The target is the sulfur carrier protein FdhD from Bacillota.

Target sequence: MSLPEIYEKREIVTCNRGQRQSDYAFIVKETPLTVFLNDTELATLICSPGAHKELAVGFLLSEGLVRDLSDIREITFNEQDGLLWVETPCAAPETENFLRRQIASCCGKGRVAPYFINDARQLQPVQSTCRFAASRLLALIGILEEGSASFRLTGGVHSAALADHTGLLAMYEDIGRHNAVDKALGYAFLNRTATADKCLLLSGRVSSEILIKAARQGLPLVVSRSAPTLLAVDLAEQYGVALVGFARGERLSVYSHAEKIIM

Starting nanobody, numbered sequentially along the chain: QVQLVESGGGLVQPGGSLRLSCAASGFTVSSYSMTWVRQAPGKGPEWIATILKSGRTFYADSTKGRFTISRDNAKNTLYLQMTSLKPEDTALYYCARYGVKEDGFPGMDYRGPGTQVTVSS

Predicted starting complex, target first:
């Protein structure tokens, strides 16, 4: 199954050293996806077209609203209206916490930090002792980077992938770096992919939210071309995740659990 | 249609050299990231080297400084130059292309049958 085109060509005007010119650019699309869980509207995600089931499932996993594939009875998607319904056999008690956080954000108070902190306190540290060679990680990041025609054309997407000793297992692009990660995690969940010997590769910055998403899924390693935040580093140390940033060319920086990286 | 065929393996003494070739057909080698992998008896596959579309190269620590990946775009062929060979380099060596696997997801979508390298005194 091929993913839909996530950009479109558009006439533009460029100005270079005082000269105006007619030109063309490739510009990323965005589309809303509204996710329902057991008839409760949870959120509208502004995302790139495609992989909407993976995105929705990854979102639910990351918020702790589902934990196992048997928790999902049915997924229904109305592509025309951007509406996706997930049904589970049991109510998810975490739904009330999620909805309360979304209400606070809507009212201009910003994200409620206690949800992530409370959620993180309930996580067990990642138990995997799997180790990854630095040279392999650099090769995999290079493959991720060069495999994105959409990024080369637009500059407006982030990539996320899962990888193991065989290479990349799945690679997704999205205008939102969190959406790209959720697509990759949703892929693993829907395909029952074991996470203990996998790493998460991404092109964008590693936020505390991305780190928690990886830790919740038991991933021992997160690698980005870009920088982590200090909170992401602190959480990575706490939850047993090796966090690698600035993975570019022949260089990378290890911010936590360096014993999981073979140098 | 897509086909990868390795050659150049054989028996060599420790410290010796070999050049492996991977002839590609049905696609252009420079349009894909290409990889060498080896598999010793009773072990899982081990990544050896990758050359990206751009020509950037990466090597496993076990072979750094001894093995060189390259390609000849005119001949549509991938190479692995191996030097200072050790008994632990004994394995089946195969090349692989990064593309879209049969399940529709990215990964090594095609590989060759491999060529045996045996390092023994």
């Amino acid at each position: 199954m091929s993913l839909p085109e996530i950009y479109e060509k558009r006439e533009i005007v460029t100005c270079n050293r005082g000269q105006r010119q007619s030109d063309y650019a490739f510009i990323v699309k965005e589309t809303p996806l509204t996710v329902f869980l057991n008839d409760t509207e949870l959120a509208t995600l502004i995302c790139s077209p495609g992989a909407h089931k993976e995105l929705a499932v990854g979102f639910l996993l990351s918020e702790g609203l589902v934990r196992d594939l048997s928790d999902i009875r049915e997924i229904t998607f109305n592509e025309q209206d951007g509406l996706l319904w997930v049904e589970t056999p049991c109510a998810a008690p975490e739904t009330e916490n999620f909805l309360r956080r979304q209400i606070a954000s809507c009212c201009g108070k910003g994200r409620v930090a206690p949800y992530f902190i409370n959620d993180a306190r309930q996580l067990q540290p990642v138990q995997s002792t799997c180790r990854f060679a630095a040279s392999r990680l650099l090769a995999l990041i290079g493959i991720l980077e060069e495999g994105s025609a959409s990024f080369r054309l637009t500059g407006g997407v982030h990539s996320a992938a899962l990888a193991d000793h065989t290479g990349l297992l799945a690679m997704y692009e999205d205008i939102g770096r969190h959406n790209a990660v959720d697509k990759a995690l949703g892929y693993a969940f829907l395909n029952r992919t074991a996470t203990a010997d996998k790493c998460l590769l991404l092109s964008g910055r590693v936020s505390s939210e991305i780190l928690i998403k990886a830790a919740r899924q038991g991933l021992p390693l997160v690698v980005s071309r870009s920088a982590p935040t200090l909170l992401a580093v602190d959480l990575a140390e706490q939850y047993g995740v090796a966090l690698v940033g600035f993975a570019r060319g022949e260089r990378l920086s290890v911010y936590s659990h360096a014993e999981k990286i073979i140098m | 249609q897509v086909q990868l065929v390795e050659s150049g393996g054989g028996l060599v003494q420790p410290g010796g050299s070999l050049r492996l070739s991977c002839a590609a057909s049905g696609f252009t080698v420079s349009s894909y990231s290409m990889t060498w992998v080896r598999q010793a008896p009773g072990k899982g596959p081990e990544w050896i080297a990758t050359i990206l579309k751009s020509g950037r190269t990466f090597y496993a620590d076990s072979t750094k400084g001894r093995f060189t990946i390259s390609r000849d775009n005119a001949k549509n062929t991938l190479y692995l130059q191996m030097t200072s060979l050790k008994p632990e380099d004994t394995a089946l060596y195969y090349c692989a292309r990064y593309g879209v696997k049969e399940d529709g997801f990215p990964g090594m979508d095609y590989r060759g049958p491999g060529t045996q390298v045996t390092v023994s005194s």

All structures and binding changes here are computed predictions, not measurements.

## Candidate 1

Q: What does valine 100 to tyrosine do to binding?

A: Nothing notable; predicted binding holds steady. In the binder's CDR3, Val100 has no stable contact with the target. Tyrosine reaches the target's Gly147, but that touch appears to add little, so the working design keeps valine.

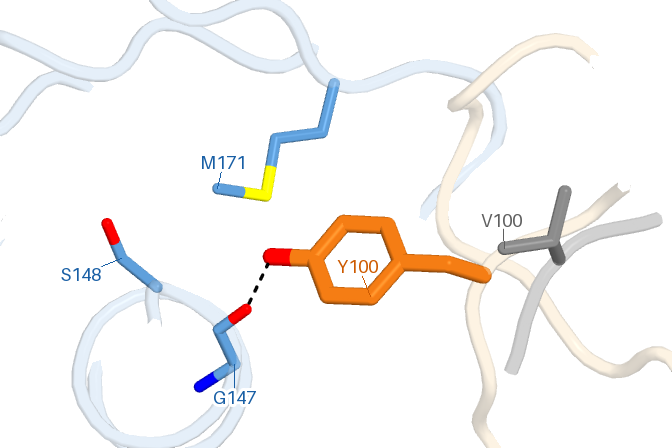
Valine 100 (gray, overlaid on the new pose) to tyrosine (orange), with target Gly147, Ser148 and Met171 (blue). Here and below, any dashes link polar atoms that lie close in one sampled model; a bond that most other predictions lack is treated as absent in the text.

## Candidate 2

Q: Rate serine 33 to tryptophan: helps, hurts, or neutral?

A: It hurts predicted binding badly. Ser33, in CDR1, only grazes the target's Ile143, and with tryptophan the complex cannot be modelled reliably. The large ring may not fit there.

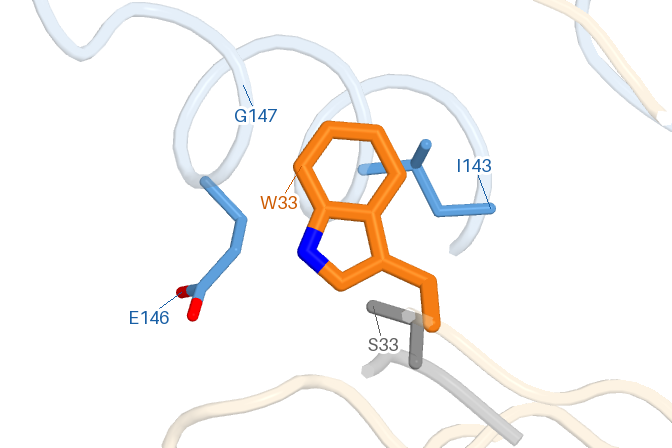
Serine 33 to tryptophan, with target Ile143, Glu146 and Gly147.

## Candidate 3

Q: Would ordering methionine 108 to tyrosine give me a better binder?

A: No, a worse one is predicted. Met108, in CDR3, brushes the target's Thr166. The tyrosine variant has no dependable pose, so contacts cannot explain the loss.

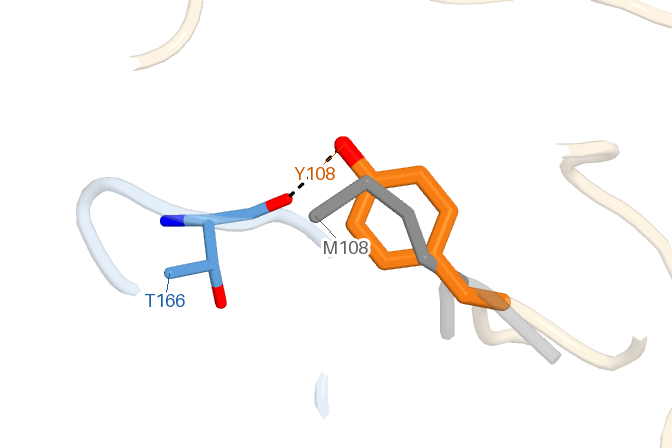
Methionine 108 to tyrosine, with target Thr166.

## Candidate 4

Q: Is proline 106 to leucine an upgrade or a downgrade?

A: A large predicted upgrade. Pro106, in CDR3, rests against the target's Met171, whereas leucine lies against Ile143 on a target helix and Leu168 on a strand. Its branched side chain probably covers this hydrophobic patch better, and removing proline may also free the loop's backbone. Leu106 joins the working design.

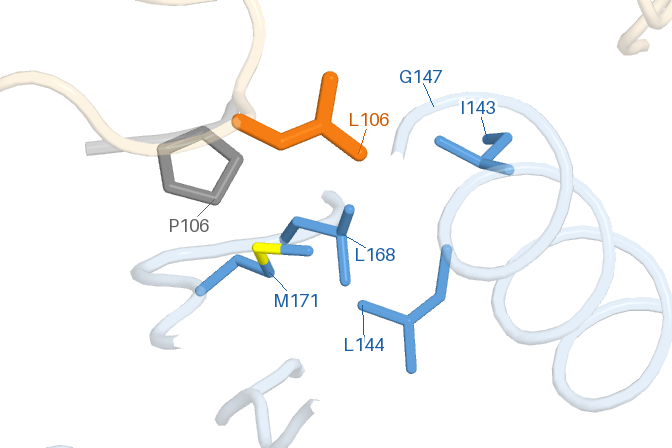
Proline 106 (overlaid on the new pose) to leucine, with target Ile143, Leu168 and Met171.

## Candidate 5

Q: What does phenylalanine 58 to methionine do to binding?

A: It sharply weakens predicted binding. Phe58, in CDR2, sits against the target's helical Leu138 and Ala139, while methionine leaves the binder's placement uncertain. Both are hydrophobic, which suggests that the flat, rigid ring matters.

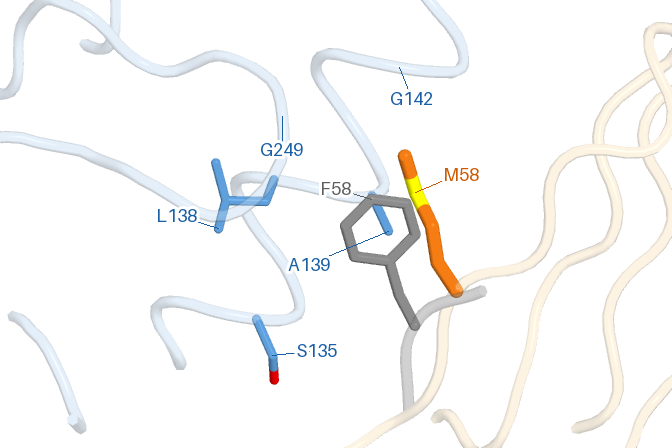
Phenylalanine 58 to methionine, with target Leu138 and Ala139.

## Candidate 6

Q: Rate glutamate 102 to aspartate: helps, hurts, or neutral?

A: It hurts computed binding. This CDR3 mutation shortens the side chain and keeps its charge. Either residue only skims the target's Met1 and Ser2, leaving the decline unexplained.

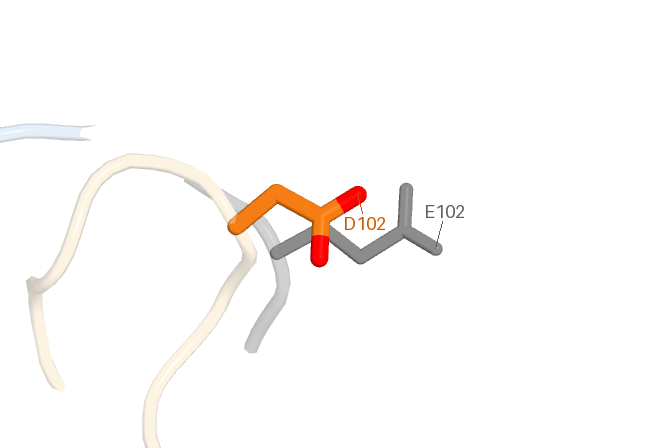
Glutamate 102 to aspartate, with no target residue near enough to draw.

## Candidate 7

Q: Would ordering serine 33 to arginine improve on the working design?

A: No, a far worse binder is expected. Ser33 now lightly touches the target's Ile143 and Glu146. Arginine could in principle pair with that glutamate, but no reliable pose emerges. As with tryptophan, bulk may be the obstacle.

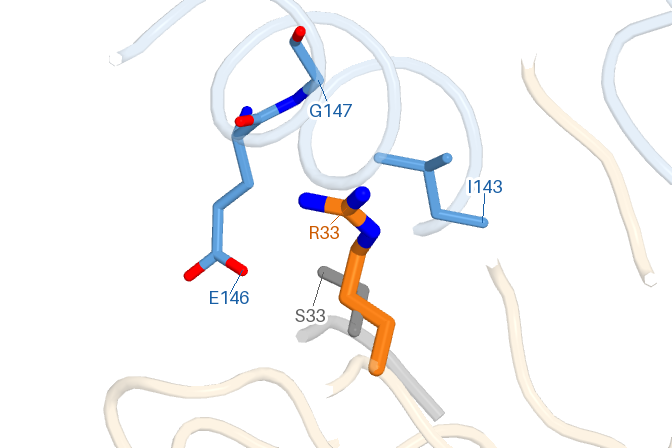
Serine 33 to arginine, with target Ile143, Glu146 and Gly147.

## Candidate 8

Q: Is serine 33 to glutamate an upgrade or a downgrade?

A: A predicted downgrade. Glutamate presses against the target's Ile143 and Glu146, which serine hardly reaches, and brings like charges together. Binder Asp61 gains a hydrogen bond to target Ser135, but binder Tyr59 loses its own. The binder's Lys53 and Leu106 also lose their packing against Glu146 and Ile143, respectively. Crowding would fit every replacement tried here, with repulsion a possible further cost for glutamate. Ser33 stays.

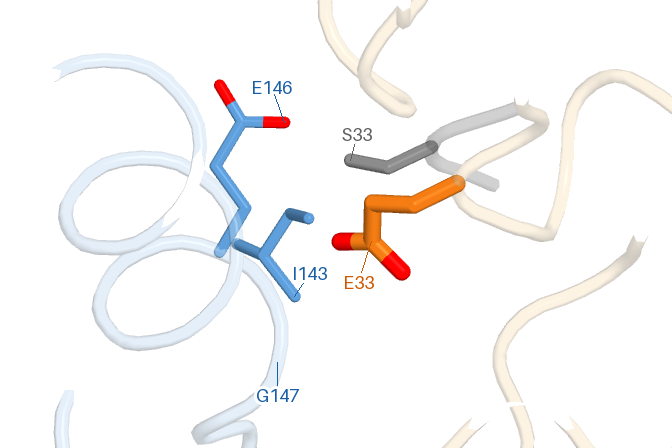
Serine 33 to glutamate, with target Ile143, Glu146 and Gly147.

## Candidate 9

Q: What does lysine 53 to valine do to binding?

A: It weakens modelled binding. Lys53, in CDR2, lies along the target's Glu146, and each side chain hydrogen-bonds to the other's backbone. Valine keeps only the bond from the binder's backbone. It removes a positive charge near target Arg152, but that apparently cannot make up for losing lysine's reach and amino group.

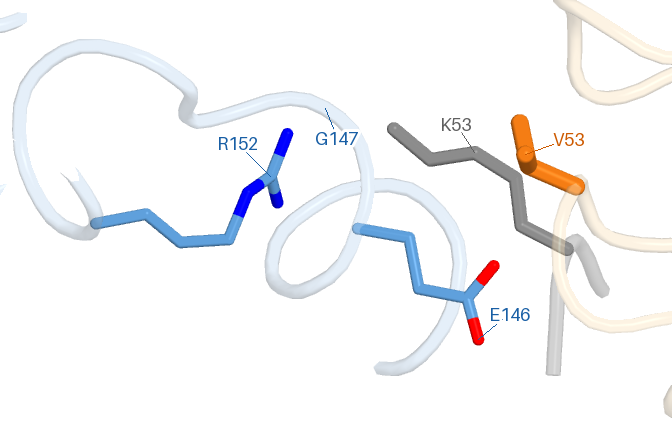
Lysine 53 to valine, with target Glu146, Gly147 and Arg152.

## Candidate 10

Q: Rate phenylalanine 58 to tyrosine: helps, hurts, or neutral?

A: It helps predicted binding. The ring stays against the target's Leu138 and Ala139 and now also meets Gly249 in a target loop, hydrogen-bonding to its backbone. The hydroxyl seems to add a polar anchor while preserving the aromatic shape that methionine lacks. Tyr58 is carried forward.

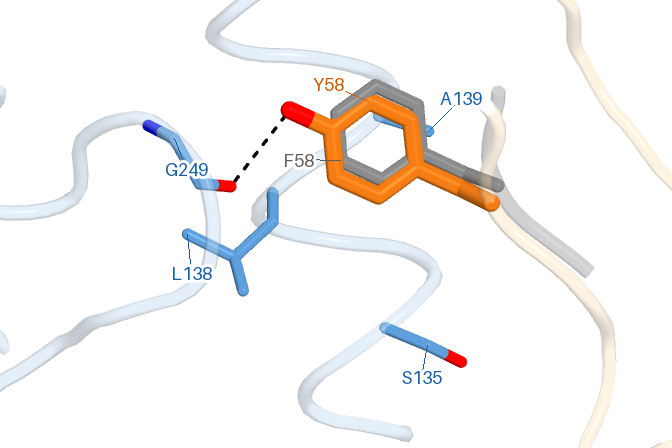
Phenylalanine 58 to tyrosine, with target Leu138, Ala139 and Gly249.

## Candidate 11

Q: Would ordering lysine 53 to tyrosine give me a better binder?

A: No, a much worse one is predicted. Tyrosine retains the packing and the binder's backbone bond with target Glu146 and also leans on target Arg152, while binder Leu106 gains contact with target Met171. Like valine, however, it loses lysine's hydrogen bond to the Glu146 backbone, which may matter more than added packing.

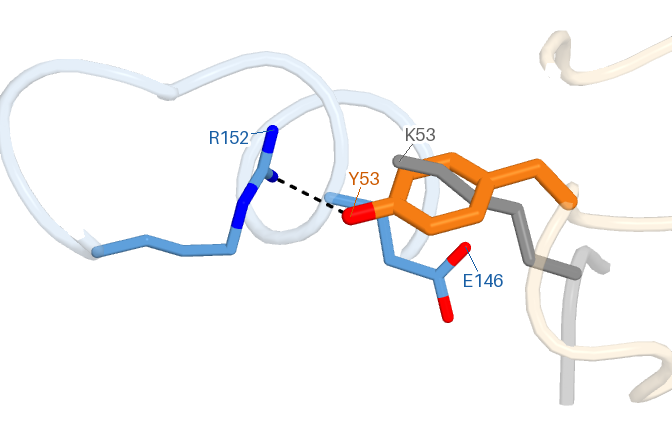
Lysine 53 to tyrosine, with target Glu146 and Arg152.

## Candidate 12

Q: On the current working design, is valine 100 to tyrosine an upgrade or a downgrade?

A: An upgrade in computed binding. Where valine has no lasting contact, tyrosine hydrogen-bonds to the target's Glu173 and the backbone of Gly147.

Other binder contacts shift too. Tyr98 bonds to the backbone of target Leu168, and Trp47 trades target Ser135 for Thr166. Leu106 gives up target Ile143 and Leu168 and forms a backbone-to-backbone hydrogen bond with Met171.

The same mutation is neutral in candidate 1, so its value seems to depend on Leu106, Tyr58 or both. Tyr100 enters the working design.

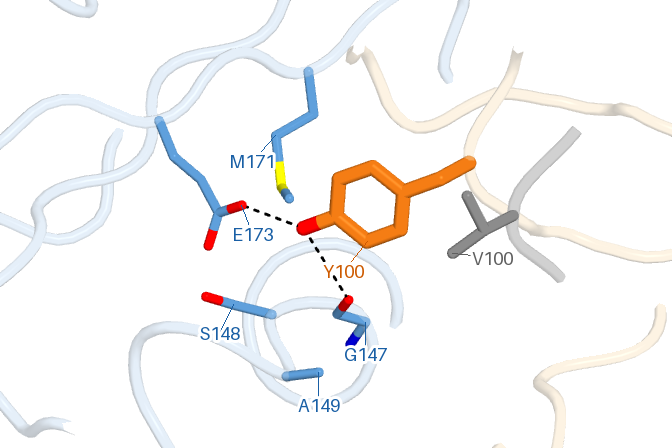
Valine 100 to tyrosine, with target Gly147, Met171 and Glu173.

## Candidate 13

Q: What does leucine 52 to glutamine do to binding?

A: It greatly weakens predicted binding. Leu52, in CDR2, covers Gly142, Ile143 and Glu146 on the target helix. Glutamine still touches Glu146 and hydrogen-bonds to the Gly142 backbone, but the remaining packing disappears, as does binder Tyr59's bond to target Ser135. A polar amide is probably a poor match for this largely nonpolar spot.

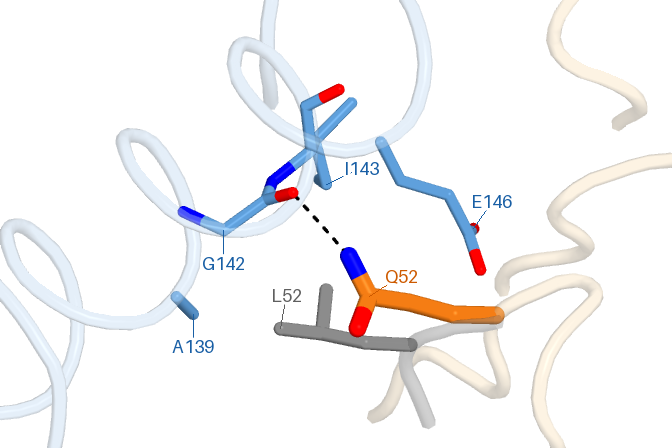
Leucine 52 to glutamine, with target Gly142, Ile143 and Glu146.

## Candidate 14

Q: Rate leucine 52 to serine: helps, hurts, or neutral?

A: It hurts modelled binding severely. Serine touches and hydrogen-bonds to the target's Glu146 but gives up Gly142 and Ile143. The binder's Tyr58 and Tyr59 lose their bonds to target Gly249 and Ser135, and new contacts from binder Trp47, Asp61 and Met108 do not compensate. As with glutamine, lost hydrophobic cover is the likely cause, and Leu52 stays.

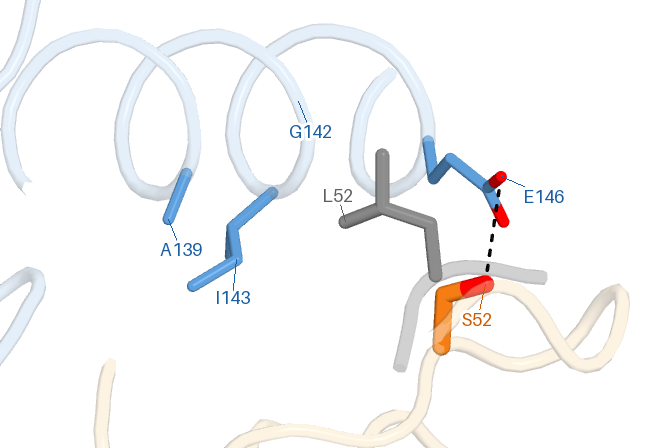
Leucine 52 to serine, with target Gly142, Ile143 and Glu146.

## What the predictions favor

Candidate 12 ranks highest, combining Tyr58, Tyr100 and Leu106, and is predicted to bind far better than the starting nanobody.

Final sequence: QVQLVESGGGLVQPGGSLRLSCAASGFTVSSYSMTWVRQAPGKGPEWIATILKSGRTYYADSTKGRFTISRDNAKNTLYLQMTSLKPEDTALYYCARYGYKEDGFLGMDYRGPGTQVTVSS

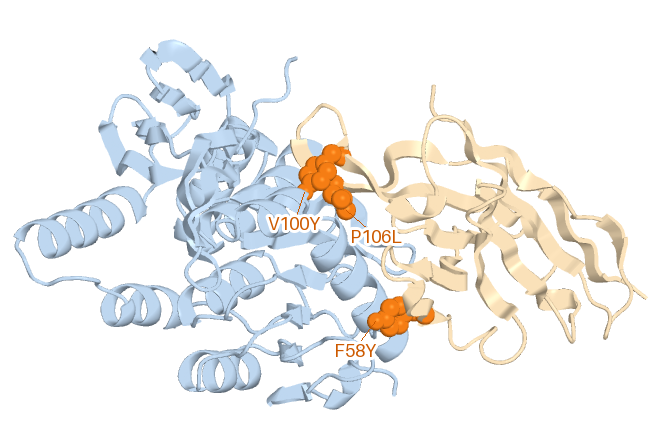
The final complex, with the target pale blue, the binder pale orange and the mutated side chains as orange spheres.

Against the target's helical face, the predictions favor hydrophobic cover: leucine at binder position 52 and an aromatic ring at 58, preferably tyrosine, whose hydroxyl reaches target Gly249. At 53 they favor lysine, which hydrogen-bonds to target Glu146 alongside binder Ser54. Along the target's strands, they favor leucine at 106 beside Met171 and, with the other mutations present, tyrosine at 100 reaching Glu173.

The binder's Trp47, Thr50, Tyr98 and Phe105 supply further packing, and Arg56 forms a salt bridge with target Glu250, though no candidate tests these positions.

The predictions disfavor large or charged residues at 33, polar ones at 52, valine or tyrosine at 53, methionine at 58, aspartate at 102 and tyrosine at 108. An added contact is no guarantee of improvement, so weigh it against the contacts it displaces.